# Designing a minibinder against a BrnT family toxin

The target is a BrnT family toxin from Polynucleobacter tropicus, or possibly one domain of it.

Target sequence: MDFEWDLAKSNACRNSRNFDFAYVIAIFVDPTLLVEHDQRWDYGEERFRALGIVEGKVYVVVFTRRDKAIRIISARRANGMEVKRYEKNSSSQR

The site combines the target's N-terminal strand with neighbouring helices. The binder has 88 residues.

Starting design: MAFLELARLASRVLRPFGDDDDDVDVRFSERPIAEGLSVFRFRIRINDEDEYEFEIIVPDDPRRRARERRLRRLLRRLLRRVRRRRRR

The two are predicted to dock like this:
């Protein structure tokens, strides 16, 4: 299990949102993690969006795959609609 | 999970590198090597020029403070080496 990121981007997230990338990668051990292909951004690089829970809160993490590593691109708290989507997915998998 | 705790600790210690003008990439990995033992690896790459990689063998389980102290010591040593080279 390999993770990587730009350190300055992780610091910026911490400064503006009060969590960093090292905290939020805990979503990847969430057994009900919801992962979607993210087509909004770049035709030359596959990006994915993960909705997962850490300490009772749902986060959205954008990542790409590089070699065998997950590269974290950005992270934020999930909004209300995203929480509902996560909760529906979590319930159907229980 | 030992990996998440070690990654969080390493990220806190490395944070000052991200406040510089340098482009700094970090990578963390964990690989099991025997029952109850893992290798935690971290790599720091600065401006696509310098790369530093460290490994630490850790028990999967219980001595969080000992792992924390050992990792902090290694990371401080890394920081001193990197800063000395960058000032040449």
């Amino acid at each position: 299990m390999d993770f990587e990121w730009d350190l300055a981007k992780s610091n910026a997230c911490r400064n503006s949102r009060n969590f960093d990338f090292a905290y939020v990668i805990a979503i990847f051990v969430d057994p009900t993690l919801l992962v979607e292909h993210d087509q909004r951004w770049d035709y030359g690089e596959e990006r994915f969006r993960a909705l997962g829970i850490v300490e009772g809160k749902v986060y959205v993490v954008v990542f790409t795959r590089r070699d065998k590593a997950i590269r974290i691109i950005s992270a934020r708290r999930a909004n209300g609609m995203e929480v509902k989507r996560y909760e529906k997915n979590s319930s159907s998998q229980r | 999970m030992a990996f998440l705790e070690l990654a969080r600790l390493a990220s806190r210690v490395l944070r000052p590198f991200g406040d510089d003008d340098d482009d700094v990439d970090v990578r963390f990995s964990e690989r099991p090597i025997a029952e109850g033992l893992s290798v935690f690896r971290f790599r720091i790459r600065i401006n696509d020029e310098d790369e530093y990689e460290f490994e630490i063998i850790v028990p999967d389980d219980p001595r969080r403070r000992a792992r924390e102290r050992r990792l902090r010591r290694l990371l401080r040593r890394l920081l001193r080496r990197v800063r000395r080279r960058r000032r040449r």

Binder V24, V26 and F28 pair backbone to backbone with target L7, W5 and F3, while the binder's first helix rests against target A22, Y23, I25 and A26. All structures and binding effects here are computed rather than measured, and may be mistaken. Each round modifies the template, meaning the best design so far.

## Round 1: F3Y and D25T

Binder F3 lies against target F3, and binder D25 forms a salt bridge with target R71 near the like-charged D6. Modelling places these replacements far below the template. The binder shifts: Y3 meets target V29, T25 only grazes the target strand, and L4 leaves target I25 and A26. Either replacement could drive the shift.

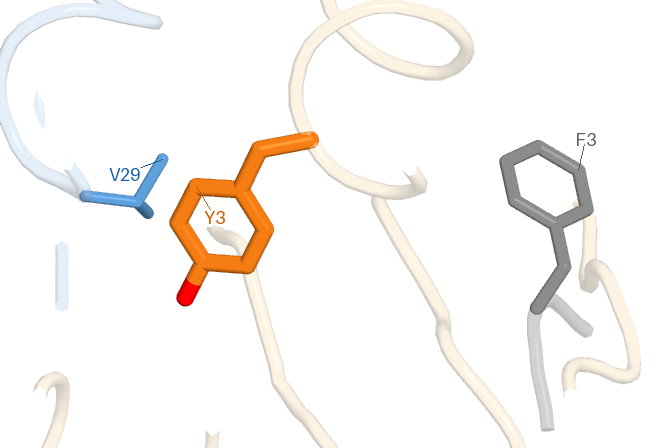
F3Y near target V29, with the old side chain gray, the new one orange and target residues blue. Here and below, any dashes link polar atoms that lie close in one sampled model; the text goes by what most predictions agree on, which may be fewer bonds.

## Round 2: L4W and L14F

In the first helix, binder L4 rests on target I25 and A26, while binder L14 brushes target L7. If both become aromatic, binding is predicted to weaken greatly. No reliable bound arrangement emerges, perhaps because the rings crowd the interface.

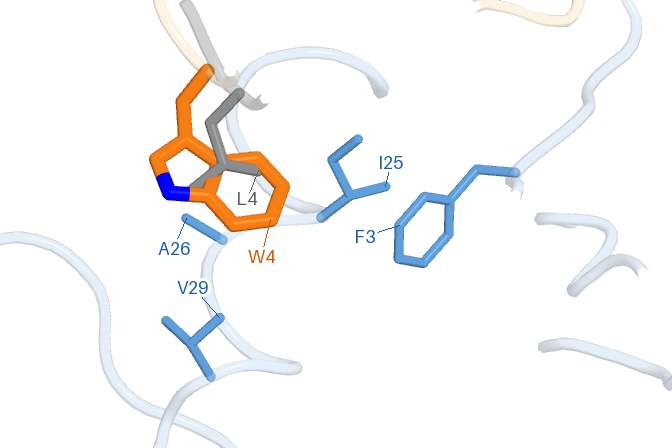
L4W with target F3, I25, A26 and V29.

## Round 3: A2N and L4A

Binder A2 has no lasting target contact, whereas L4 covers target I25 and A26. Together, the replacements give a severely compromised predicted affinity. The binder's placement becomes uncertain; alanine may be too short to cover this hydrophobic patch.

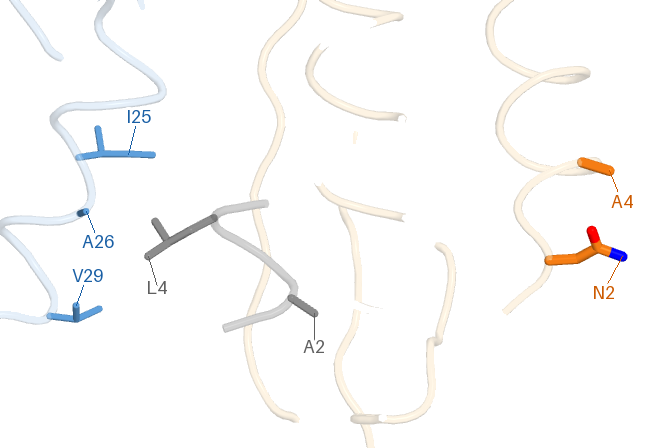
L4A and A2N with target I25, A26 and V29.

## Round 4: M1F and L4F

Binder M1 touches target V29, next to the patch under binder L4. Built into the template, the two phenylalanines greatly loosen modelled binding. No dependable complex results. Larger and smaller residues at position 4 have fared poorly, suggesting that leucine fits, although none is tested alone.

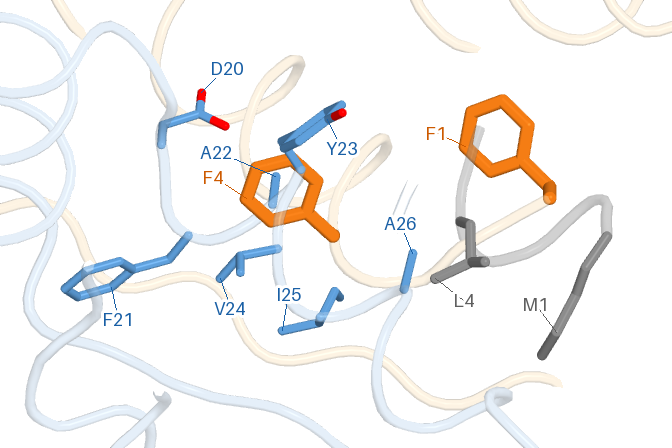
L4F and M1F beside target residues D20 through A26.

## Round 5: R15Y and F17I

Binder R15 lies against target R14 and hydrogen-bonds through its backbone to target N11; binder F17 skims target L7. Under these replacements, the interface is expected to become much weaker. The new contacts cannot be assigned, but tyrosine may suit this polar surface less than flexible arginine does.

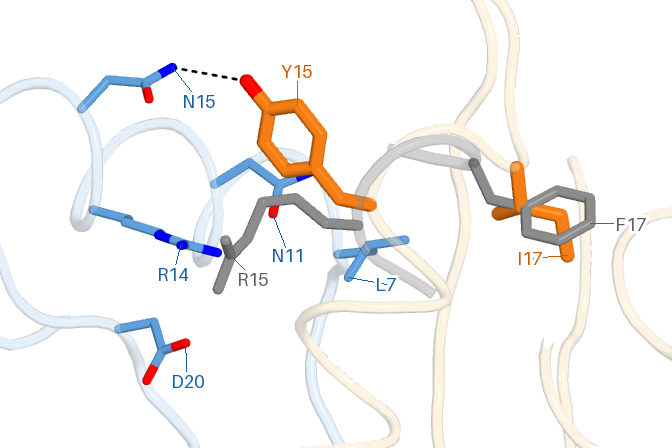
R15Y and F17I with target L7, N11, R14 and D20.

## Round 6: L14V and R27H

Binder L14 grazes target L7, and binder R27 forms salt bridges with target D2 and E4. Relative to the template, the pair seems to leave predicted complex formation about the same, and is not kept. V14 now rests on target L7, and H27 on target D2 and E4. The salt bridges may be dispensable, or the new packing may offset their loss.

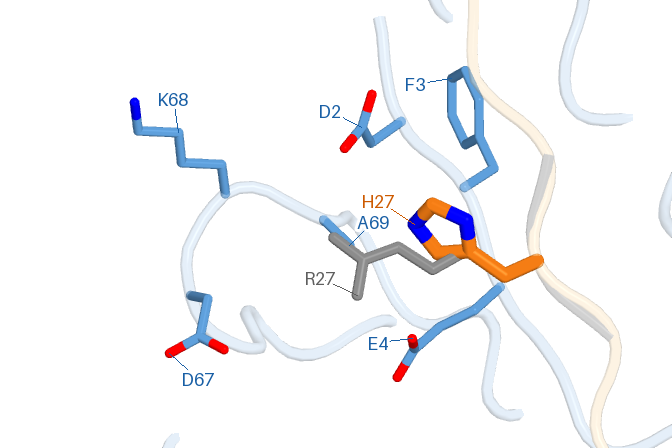
R27H with target D2, F3 and E4.

## Round 7: R8W and D19Y

Binder R8 lies over target A22 and Y23, hydrogen-bonding to the latter's backbone, while binder D19 just reaches target N11. Computation puts the variant well below the template. Its position on the target is unresolved; two bulky rings may prevent the helix from seating.

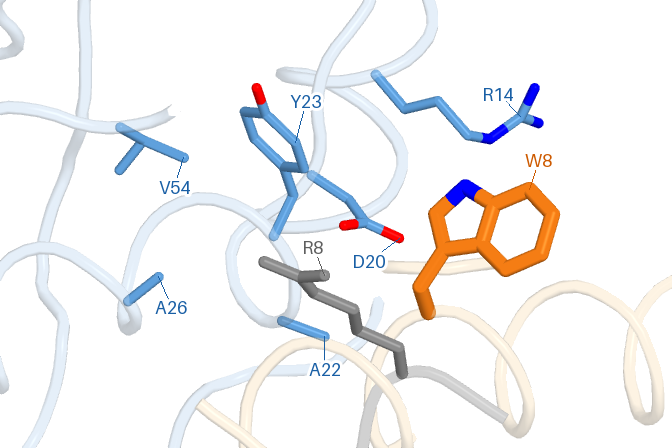
R8W with target A22, Y23 and A26.

## Round 8: F3V and A7Q

Binder F3 contacts target F3, and binder A7 lightly touches target A22. If these replacements are introduced, binding is expected to fall sharply. No trustworthy pose is found. Valine removes an aromatic ring and glutamine needs more room than alanine, so either could be responsible.

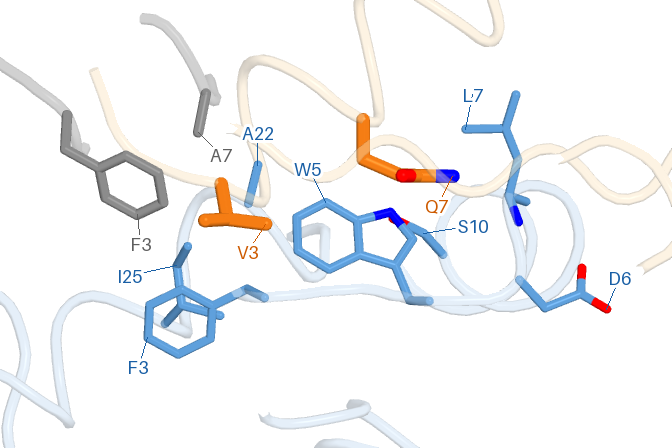
F3V and A7Q with target F3, W5, A22 and I25.

## Round 9: D25Q and L74A

Binder D25 sits by target D6 and R71; binder L74, in the second helix, has no steady target contact. The pair improves predicted affinity and is carried forward in the new template. Q25 hydrogen-bonds to both target residues and packs against D6, while A74 stays off the interface. The neutral amide probably relieves charge repulsion, although binder D23 now approaches target D6 and a contribution from L74A cannot be excluded.

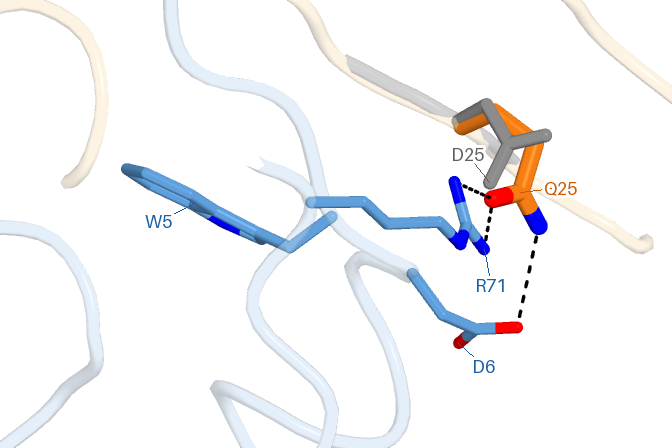
D25Q with target W5, D6 and R71.

## Round 10: L14Y and V26N

Binder L14 skims target L7, while binder V26 pairs with target W5 and nestles against W5 and L7. Engineered into the template, the replacements drastically loosen predicted binding. The binder cannot be placed with confidence. Polar asparagine is probably a poor match for this hydrophobic spot, and tyrosine may add crowding.

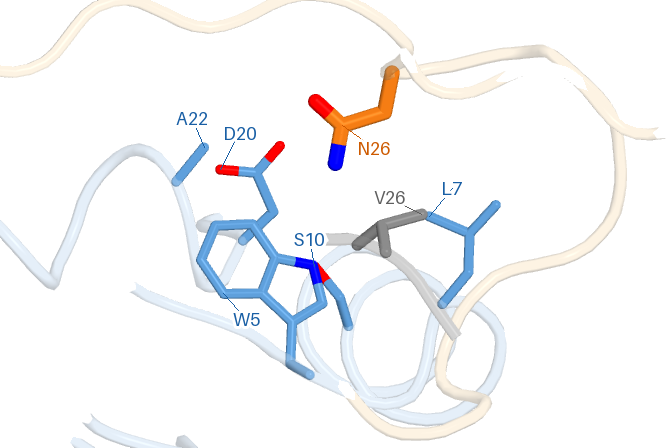
V26N with target W5, L7 and A22.

## Round 11: F3W and Q25E

In this template, binder F3 touches target M1 and F3, and binder Q25 links target D6 and R71. With both replaced, the modelled interface becomes far weaker. W3 contacts target F3 and I25. E25 forms a salt bridge with target R71 but returns negative charge beside D6, a likely penalty. Hydrogen bonds to target Y23 and N11 also disappear.

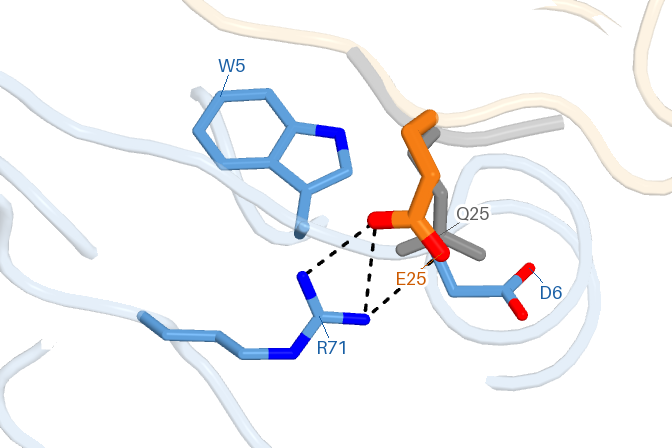
Q25E with target W5, D6 and R71.

## Round 12: F17L and E30D

Binder F17 brushes target L7, and binder E30 pairs through its backbone with target M1. Relative to the template, the replacements are predicted to favor complex formation, and both are kept. L17 remains peripheral, while D30 retains the pairing and adds a hydrogen bond to the backbone of target M1. Binder R15 gains packing against target N11, though the hydrogen bond to target Y23 and salt bridge to target E4 are lost. The shorter acid may secure the strand's end, but its effect is not isolated.

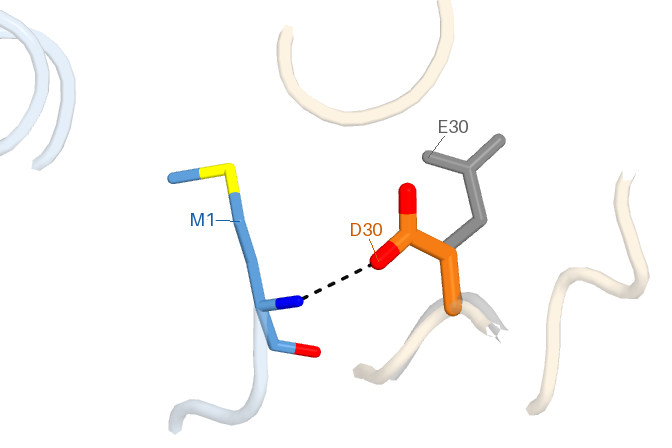
E30D with target M1.

## Round 13: D19E and R86L

Binder D19 now hydrogen-bonds to target N11; binder R86, in the second helix, makes no persistent contact. Modelling ranks the pair far beneath the template. No clear binding mode emerges, and the longer glutamate may fit poorly against target N11.

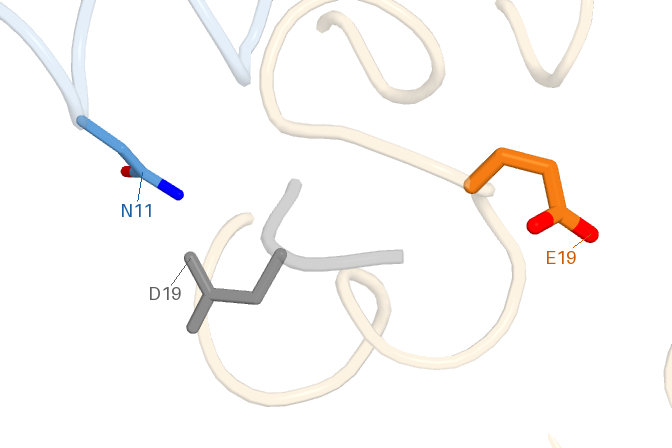
D19E with target N11.

## Round 14: V24R and F28V

On the paired strand, binder V24 rests against target L7, and binder F28 against target W5. If both are replaced, predicted binding weakens greatly. The complex is no longer well defined, suggesting that backbone pairing needs support from these hydrophobic side chains.

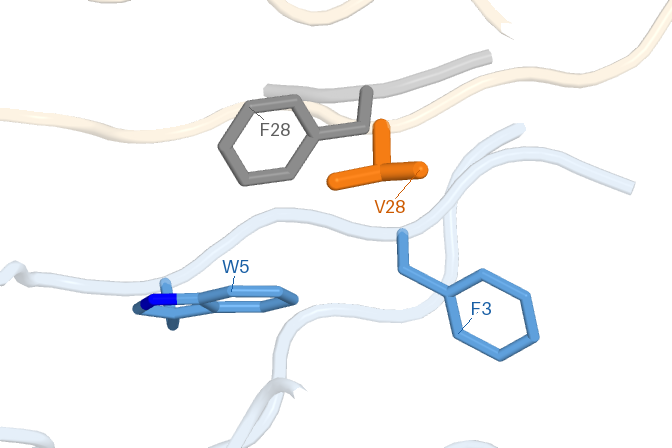
F28V with target F3 and W5.

## Round 15: D19E and L37R

Binder D19 hydrogen-bonds to target N11, while binder L37, in the second strand, lies off the interface. The replacements give a badly compromised computed affinity. E19 scarcely reaches target N11, and target M1 loses its packing and backbone pairing with the binder. Glutamate again seems a poor fit, though R37 could act indirectly.

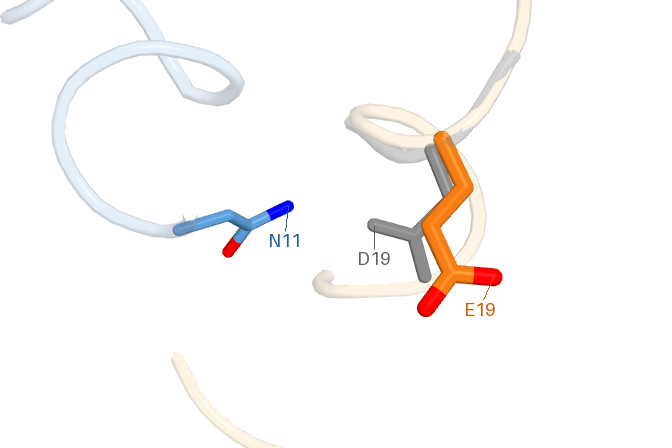
D19E near target N11.

## Round 16: R8Q and Q25E

Binder R8 covers target A22 and Y23, and binder Q25 hydrogen-bonds to target D6 and R71. Placed in the template, the pair sharply loosens modelled binding. The binder moves, and neither new residue holds a target contact. Lost helix packing and repulsion from target D6 are both plausible causes.

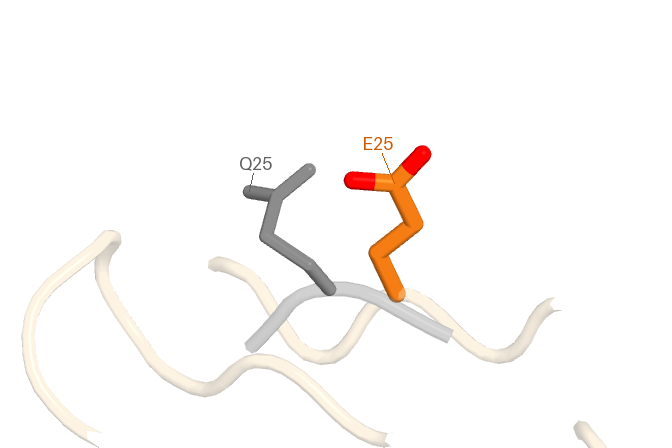
Q25E, with the old binder overlaid on the new pose.

## Round 17: L6F and R67A

Binder L6 and R67, in the first and second helices, have no stable target contacts. Under these replacements, the predicted interface becomes neither stronger nor weaker, so the template stays. Neither new residue engages the target, which probably explains the tolerance, although binder R15 loses its packing against target N11.

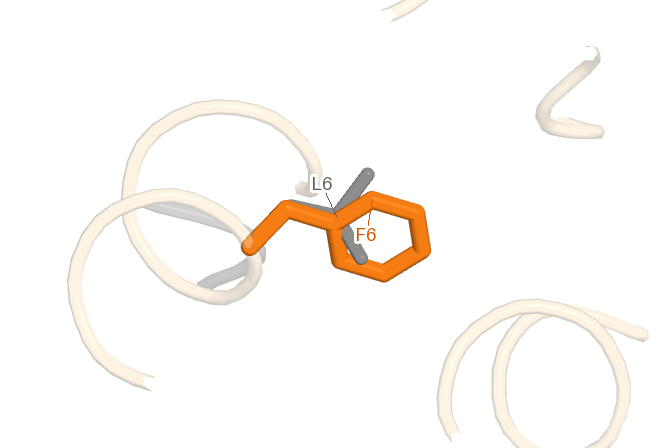
L6F, with no target residue drawn.

## Round 18: G18P and Q25D

Binder G18 grazes target L7, A8 and N11, and binder Q25 bridges target D6 and R71. Compared with the template, the pair is predicted to strongly disfavor complex formation. The bound geometry is uncertain. Proline may distort the helix, and aspartate would restore repulsion from target D6.

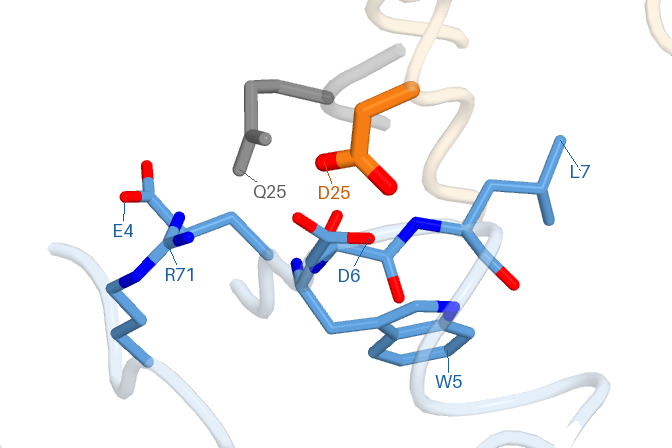
Q25D with target W5, D6 and R71.

## The final design

The best design comes from round 12 and carries F17L, D25Q, E30D and L74A. Its predicted binding is far better than the starting design's, with a confidently modelled interface.

Final sequence: MAFLELARLASRVLRPLGDDDDDVQVRFSDRPIAEGLSVFRFRIRINDEDEYEFEIIVPDDPRRRARERRLRRALRRLLRRVRRRRRR

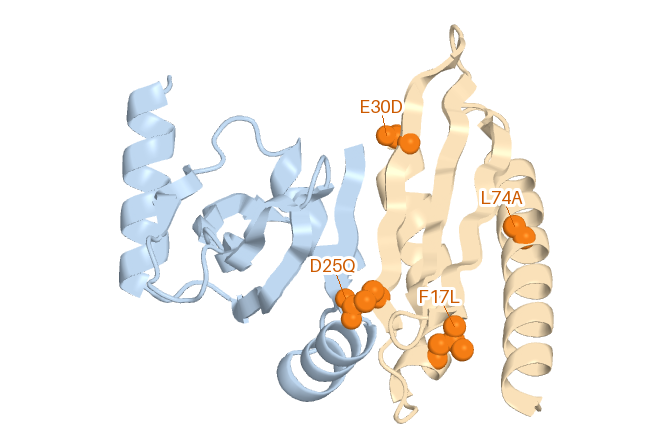
The final complex, with the target pale blue, the binder pale orange and side chains that differ from the start as orange spheres.

## What this target wants from a binder

The predictions favor a binder strand paired with the target's N-terminal strand, with hydrophobic V24, V26 and F28 covering target L7 and W5. They favor neutral glutamine at binder position 25, able to hydrogen-bond to both target D6 and R71, and a short acid at 30. Position 27 accepts histidine, at least alongside L14V.

Along the binder's first helix, they favor phenylalanine at 3, leucine at 4, arginine at 8 and 15, a modest aliphatic residue at 14 and aspartate at 19. They disfavor acids at 25, resizing 3 or 4, polar residues at 24 or 26, and proline at 18. Because every replacement comes with a partner, these single-position preferences remain inferences.